The binder covers one face of the β-sheet, and the loops around it, on the S1 motif domain of General stress protein 13 from Bacillus subtilis. This surface mixes aromatic and aliphatic side chains with polar and charged ones.

Target sequence: GSVYTGKVTGLQAYGAFVALDEETQGLVHISEVTHGFVKDINEHLSVGDEVQVKVLAVDEEKGKISLSIR

The binder is a nanobody, which starts as: QVQLQESGGGLVQAGGSLRLSCTTSGFTDDFYVLSWFRQAPGEEREFVGEISGVSGRTRYADSVKGRFTISRDNAKNTFYLQMNSLKTEDTAVYYCARMELSFNPGGPAEYDPWGQGTQVTVSS

Predicted structure:
């Protein structure tokens, strides 16, 4: 539930990688960027952007952190 | 082994409604997107809409927004595509497909598996 400030460190067609700190990174899937349909993630985000994200799910064993900008 | 099977297709008149089902097995976590696609004869496969495994959020192509709704029933391991106000241009084979979310920057972004498809025919 908590909101974090993160920095976009990479973009792919399916989503954005967002660093929460020096050692922690999550994925914002393209469906979690806005309320509407996003055709091209590059039209909404750029590497270096600061974004507010919520943690949707964490799997510490597999190192997966799912995030949402919405 | 992840498996998907569509059902519920058929013949319906324009303006009518139809509900497709995507029955699933082998899902081990929520880190996926479940998407519906369609393909009319001679056309490329077209995105229809999707639902996030993690959040349950949905998104839709503009051509179906407001008419189609995706939902899921976890107890039945089934996703649904409710299609209302159908038009002849909605005629296609409809597929459900799963994308595992990649948390590695260089990882693949592919739908695997795909269902076998179910035919929807909308007559005027």
């Amino acid at each position: 539930g908590s909101v974090y400030t993160g920095k976009v460190t990479g973009l792919q067609a399916y989503g954005a990688f967002v660093a929460l700190d020096e050692e922690t990174q999550g994925l914002v899937h393209i469906s979690e960027v806005t309320h509407g349909f996003v055709k091209d993630i590059n039209e909404h985000l750029s590497v270096g952007d600061e974004v507010q994200v919520k943690v949707l799910a964490v799997d510490e064993e597999k190192g997966k952190i799912s995030l949402s900008i919405r | 082994q992840v498996q998907l099977q569509e059902s519920g297709g058929g013949l319906v008149q324009a303006g009518g409604s139809l509900r497709l089902s995507c029955t699933t097995s082998g899902f081990t976590d929520d880190f996926y997107v479940l998407s519906w696609f369609r393909q009319a004869p001679g056309e490329e496969r077209e995105f229809v809409g999707e639902i996030s495994g993690v959040s349950g959020r949905t998104r839709y192509a503009d051509s179906v927004k407001g008419r189609f709704t995706i939902s899921r029933d976890n107890a039945k391991n089934t996703f649904y595509l409710q299609m209302n106000s159908l038009k002849t241009e909605d005629t296609a084979v409809y597929y459900c497909a799963r994308m595992e979310l990649s948390f590695n920057p260089g990882g693949p972004a592919e739908y695997d598996p795909w269902g076998q498809g179910t035919q929807v025919t909308v007559s005027s």

Numbering runs sequentially along each chain and follows no antibody scheme. Every structure and binding outcome here is predicted, and none is measured.

The first mutant changes the binder's Phe31 to Trp in CDR1, Arg57 to Glu in CDR2 and Leu101 to Lys in CDR3. Predicted binding verdict: much worsened. In the starting design, Phe31 lies against target Ala57, Asp59, Lys64 and Ser66, Arg57 forms a salt bridge with target Glu32, and Leu101 rests on target His29. The mutant cannot be placed reliably, so repulsion between the new glutamate and target Glu32 is only one possible cause. The start remains the working design.

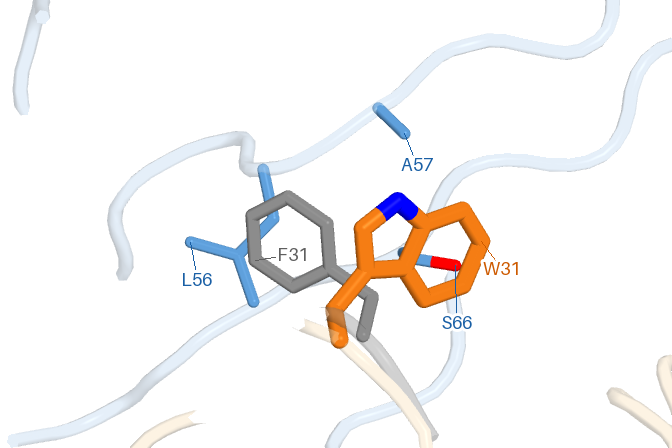
Phe31 to Trp near target Leu56, Ala57 and Ser66, with the old binder laid onto the new pose, the old side chain gray, the new one orange and target residues blue. Here and below, any dashes link polar atoms that lie close in one sampled model; the description keeps to bonds found in a majority of the models.

Next come Val33 to Ala in CDR1, Arg57 to Ser, and Ser102 to Asp in CDR3. Computed against the working design, the outcome is negative for binding. The original side chains reach target His29, Glu32 and Tyr14, respectively. No dependable pose shows what replaces these contacts, and the mutations are dropped.

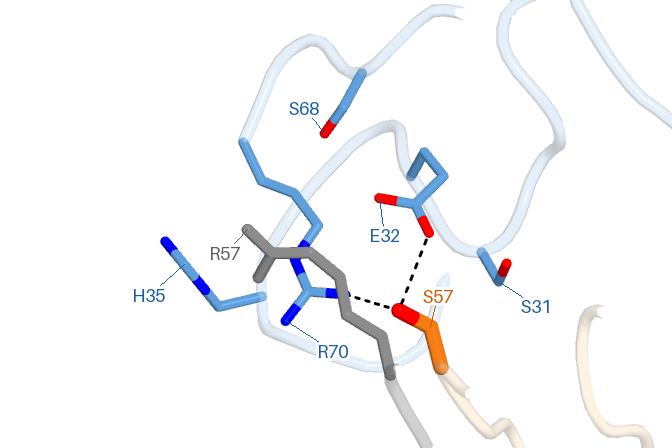
Arg57 to Ser beside target Ser31, Glu32 and Arg70.

The predicted outcome of Arg57 to Asn with Ser102 to Asp is probably a loss of engagement. Asn57 stays against target Arg70 but trades the salt bridge to target Glu32 for a hydrogen bond. Asp102 keeps contact with target Tyr14 and adds a backbone hydrogen bond to it. Binder Glu100 also loses its salt bridge to target Lys64, and the lost charge pairing may outweigh new contacts from binder Glu50 and Thr58. The working design stands.

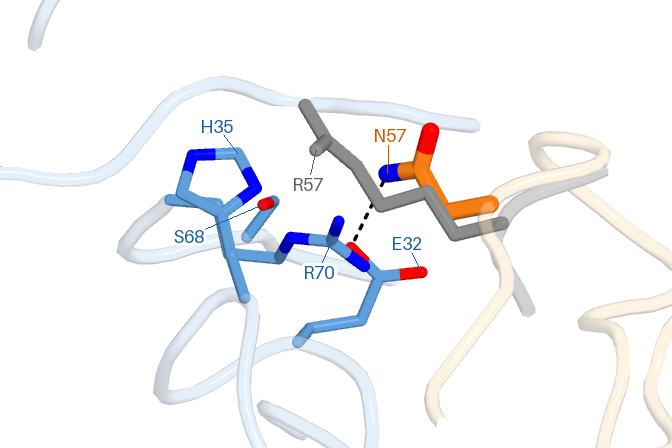
Arg57 to Asn among target Glu32, His35, Ser68 and Arg70.

Ser52 to Asn with Arg57 to Ser, both in CDR2, likely favors complex formation. Ser52 only grazes target Ser31 and Glu32, whereas the longer Asn52 hydrogen-bonds to Ser31. Ser57 gives up the salt bridge but hydrogen-bonds to both target Glu32 and Arg70, and it removes a positive charge from beside Arg70. Either mutation could account for the gain, and both enter the working design.

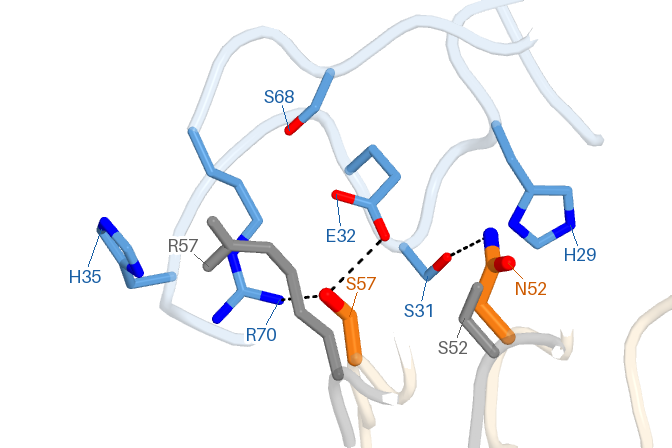
Arg57 to Ser and Ser52 to Asn facing target His29, Ser31, Glu32 and Arg70.

The mutant with Val33 to Leu and, in CDR3, Pro105 to Ser is predicted to be a far weaker binder than the working design. Val33 sits against target His29 and Pro105 against target Phe17. Leucine may crowd the histidine, or serine may loosen a loop that proline holds in shape, but there is no reliable pose to decide from. Neither is kept.

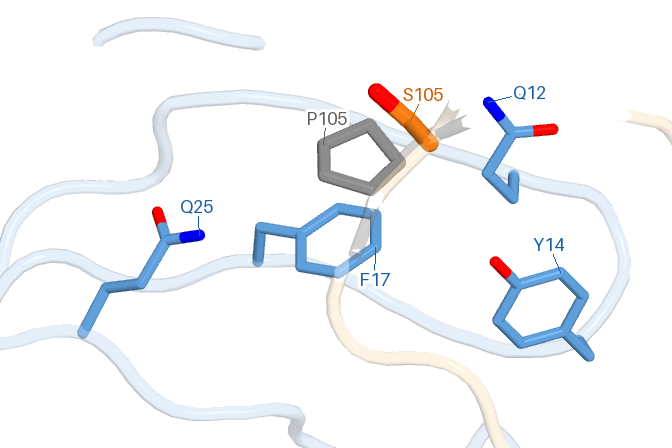
Pro105 to Ser near target Gln12, Tyr14, Phe17 and Gln25.

Predicted binding verdict for Ser102 to Asp, Asn104 to Thr and Ala109 to Gly, all in CDR3: worsened. Ser102 and Ala109 both lean on target Tyr14, while their replacements hardly reach it. Position 104 is marginal with either side chain. A looser hold on the tyrosine plausibly explains the loss, although contacts also shift around target Phe37. The mutant is set aside.

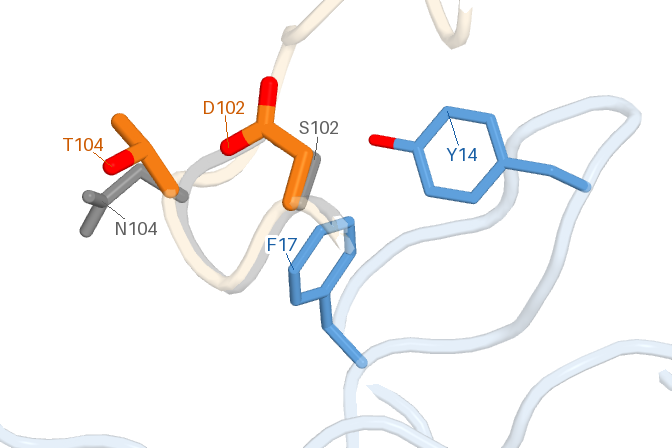
Ser102 to Asp and Asn104 to Thr beside target Tyr14 and Phe17.

Val33 to Ala with Ser102 to Asp, computed against the working design, comes out negative for binding. Ala33 still meets target His29, but Asp102 again falls away from target Tyr14. Binder Arg59 and Phe103 lose contact with target Ser31 and Ser66, respectively, and new polar links from CDR1 to target Lys62 apparently do not compensate. A carboxylate, which is costly to strip of water, may suit the aromatic patch poorly. Both mutations are discarded.

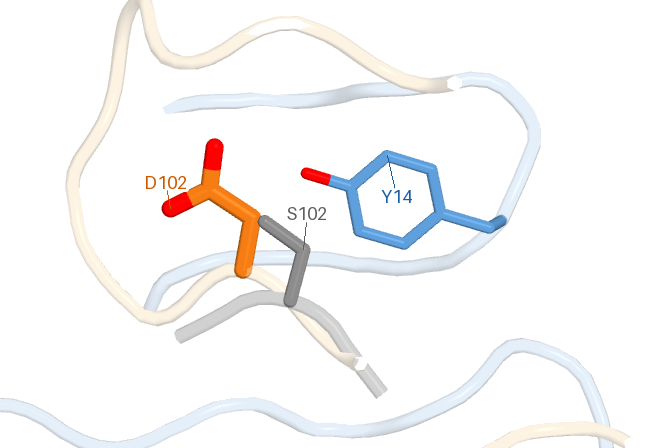
Ser102 to Asp next to target Tyr14.

For Ser102 to Val with Phe103 to Gln, the modelled outcome is a loss of engagement. Val102 keeps contact with target Tyr14 and adds Phe17. Phe103 spans target Leu27, Lys64, Ile65 and Ser66. Glutamine retains Lys64 and Ile65 and makes backbone-mediated hydrogen bonds with target Gln25 and Ile65, but leaves Leu27 and Ser66. The ring's nonpolar cover may be worth more than those bonds, and the working design is unchanged.

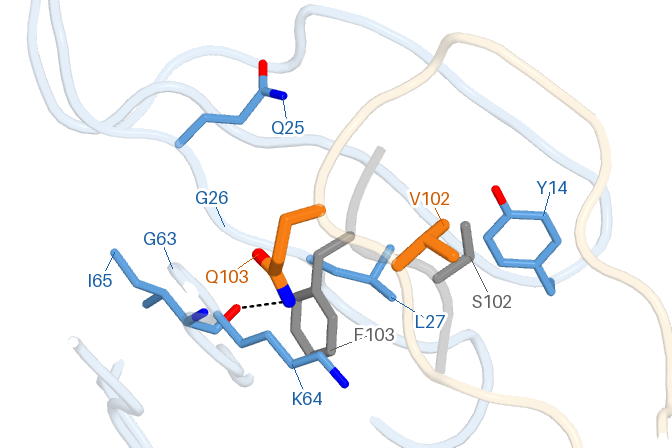
Phe103 to Gln and Ser102 to Val with target Tyr14, Gln25, Leu27, Lys64 and Ile65.

Asn52 to Tyr with Pro105 to Gln likely favors complex formation. Tyr52 gives up the hydrogen bond to target Ser31, lays its ring against target His29 and Glu32, and hydrogen-bonds to target Ser66. Gln105 preserves proline's contact with target Phe17 and adds hydrogen bonds to target Thr9 and Gln25. Binder Leu101 also settles onto target Tyr14 and Leu27 as Ser102 eases off the tyrosine. The longer reach of the new side chains may explain the gain, and both are carried forward.

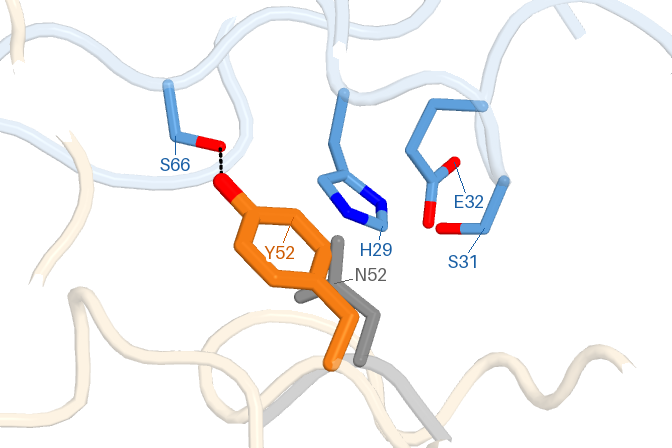
Asn52 to Tyr among target His29, Ser31, Glu32 and Ser66.

Set against this working design, the mutant with Phe31 to Gln and, in CDR2, Val54 to Trp is expected to bind far more weakly. Phe31 and Val54 cover neighboring strand positions, target Ala57 and Leu56, and both touch target Ser66. No trustworthy complex emerges. Loss of the ring at one site or excess bulk at the other could spoil the fit, and neither mutation is retained.

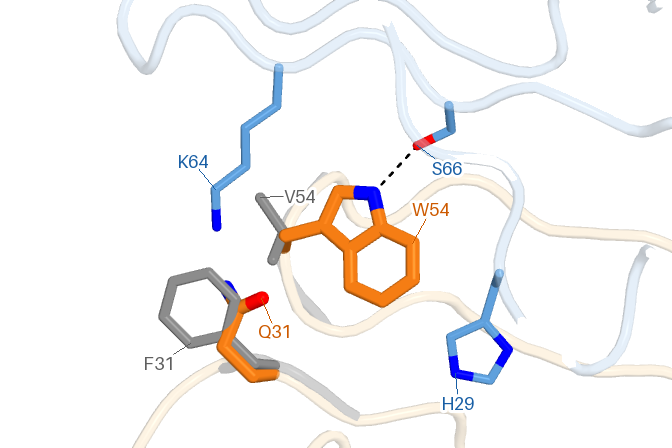
Val54 to Trp and Phe31 to Gln near target His29, Lys64 and Ser66, with the old binder laid onto the new pose.

Predicted binding verdict for Val54 to Met with Ser57 to Tyr: much worsened. Larger side chains replace the valine on target Leu56 and Ser66 and the serine bonded to target Glu32 and Arg70. The mutant's placement is too uncertain to read, so crowding remains a guess. The working design stays.

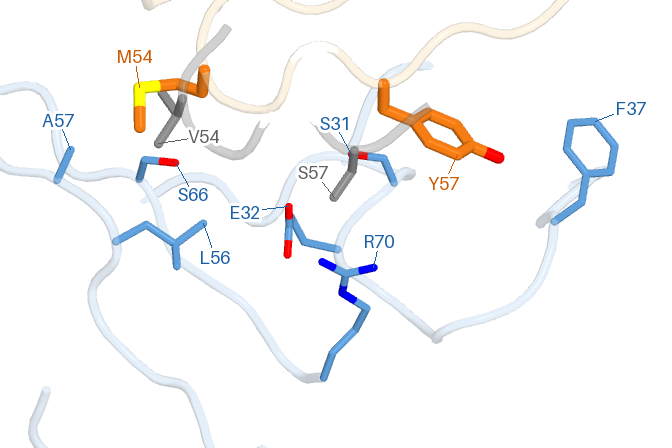
Val54 to Met and Ser57 to Tyr with target Glu32, Leu56, Ser66 and Arg70.

Tyr52 to His with Ser55 to Asn in CDR2, computed against the working design, is strongly negative for binding. Asn55 keeps serine's hydrogen bond to target Glu32. His52 still touches target His29 but loses the contact with Glu32 and the hydrogen bond to target Ser66. Binder Val54 also slips off Ser66, and Ser57 releases target Arg70. The contacts point toward the missing tyrosine without isolating it, and the mutant is dropped.

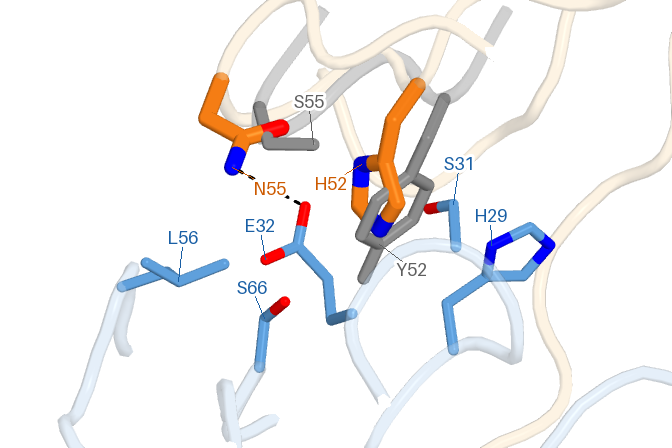
Tyr52 to His and Ser55 to Asn near target His29, Glu32, Leu56 and Ser66.

The predicted outcome of Val54 to Arg, Ser55 to Arg and Ser57 to His is a large loss of engagement. The small original residues fit against target Leu56, Ser66, Glu32 and Arg70, whereas the mutant finds no convincing pose. Added bulk and positive charge near target Arg70 are plausible causes. None of these mutations is adopted.

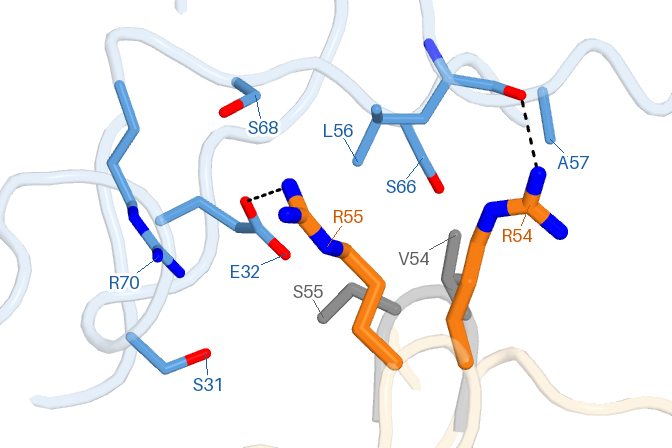
Ser55 to Arg and Val54 to Arg facing target Glu32, Leu56, Ser66 and Arg70.

Val33 to His, Ser57 to Leu and Gln105 to Ile together likely favor complex formation. His33 keeps valine's contact with target His29 and adds a hydrogen bond to it. Leu57 exchanges serine's hydrogen bonds for close contact with target Ser31 and Arg70. Ile105 likewise gives up hydrogen bonds and lies across target Thr9, Gly10 and Phe17. Surface hydrogen bonds compete with water, so a snug nonpolar fit may serve as well or better, though His33 could also supply the gain. All three join the working design.

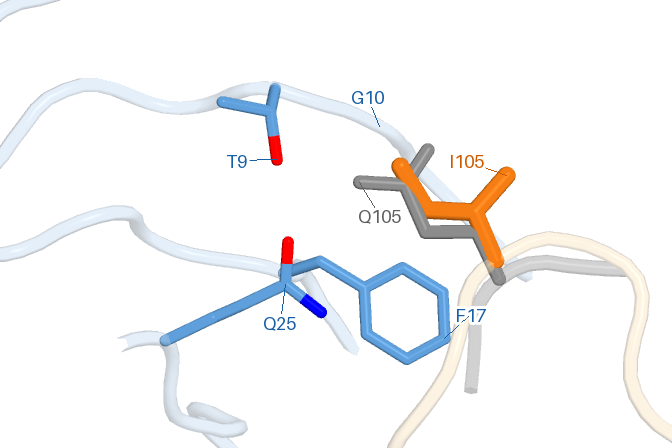
Gln105 to Ile beside target Thr9, Gly10, Phe17 and Gln25.

The mutant with His33 to Ala, Leu57 to Arg and Ser102 to Asp is modelled as a weaker binder than the working design. Arg57 regains the salt bridge to target Glu32 and bonds to the backbone of target Ser31. However, Ala33 loses the hydrogen bond to target His29 and scarcely reaches it, while Asp102 loses serine's backbone hydrogen bond to target Tyr14. Binder Ile105 also shifts from target Thr9 and Phe17 to Gln25. The restored charge pair seems insufficient to offset this, and the mutant is not kept.

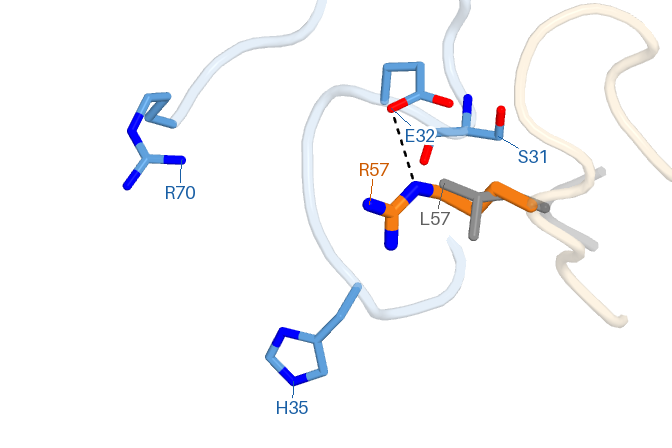
Leu57 to Arg among target Ser31, Glu32, His35 and Arg70.

The best design overall carries Val33 to His, Ser52 to Tyr, Arg57 to Leu and Pro105 to Ile. It is predicted to bind far better than the start, with moderate confidence in the modelled interface.

Final sequence: QVQLQESGGGLVQAGGSLRLSCTTSGFTDDFYHLSWFRQAPGEEREFVGEIYGVSGLTRYADSVKGRFTISRDNAKNTFYLQMNSLKTEDTAVYYCARMELSFNIGGPAEYDPWGQGTQVTVSS

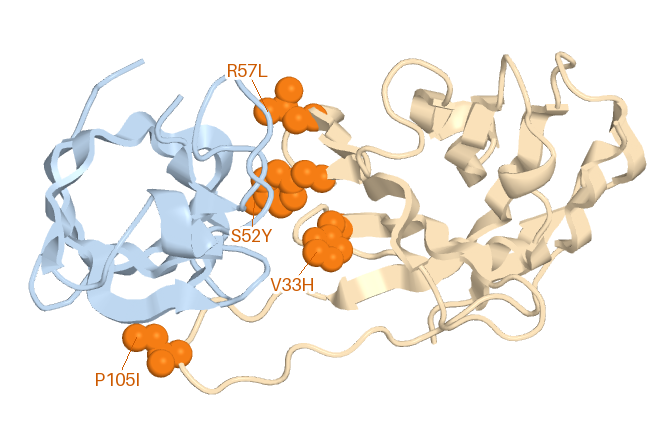
The whole final complex, with the target pale blue, the binder pale orange and side chains that differ from the start as orange spheres.

The predictions favor a binder that covers this sheet with aromatic and aliphatic side chains. Binder Phe31 lies over target Ala57 and its neighbors, Phe103 over target Leu27, Lys64 and Ile65, and Leu101 over target Tyr14, Leu27 and His29. A compact Val54 meets target Leu56, and Ile105 meets target Phe17. Around target His29, the favored binder residues are rings that also hydrogen-bond, His33 and Tyr52. Uncharged Leu57 sits beside target Arg70, and small serines at binder positions 55 and 102 engage target Glu32 and Tyr14. Binder Asp29, Asp62 and Glu100 add salt bridges to target lysines.

The predictions disfavor mutants that put aspartate at binder position 102, enlarge position 54, crowd CDR2 with positive charge, or replace Phe31, Tyr52 or Phe103. Every mutant combines several mutations, so each preference at a single position remains an inference.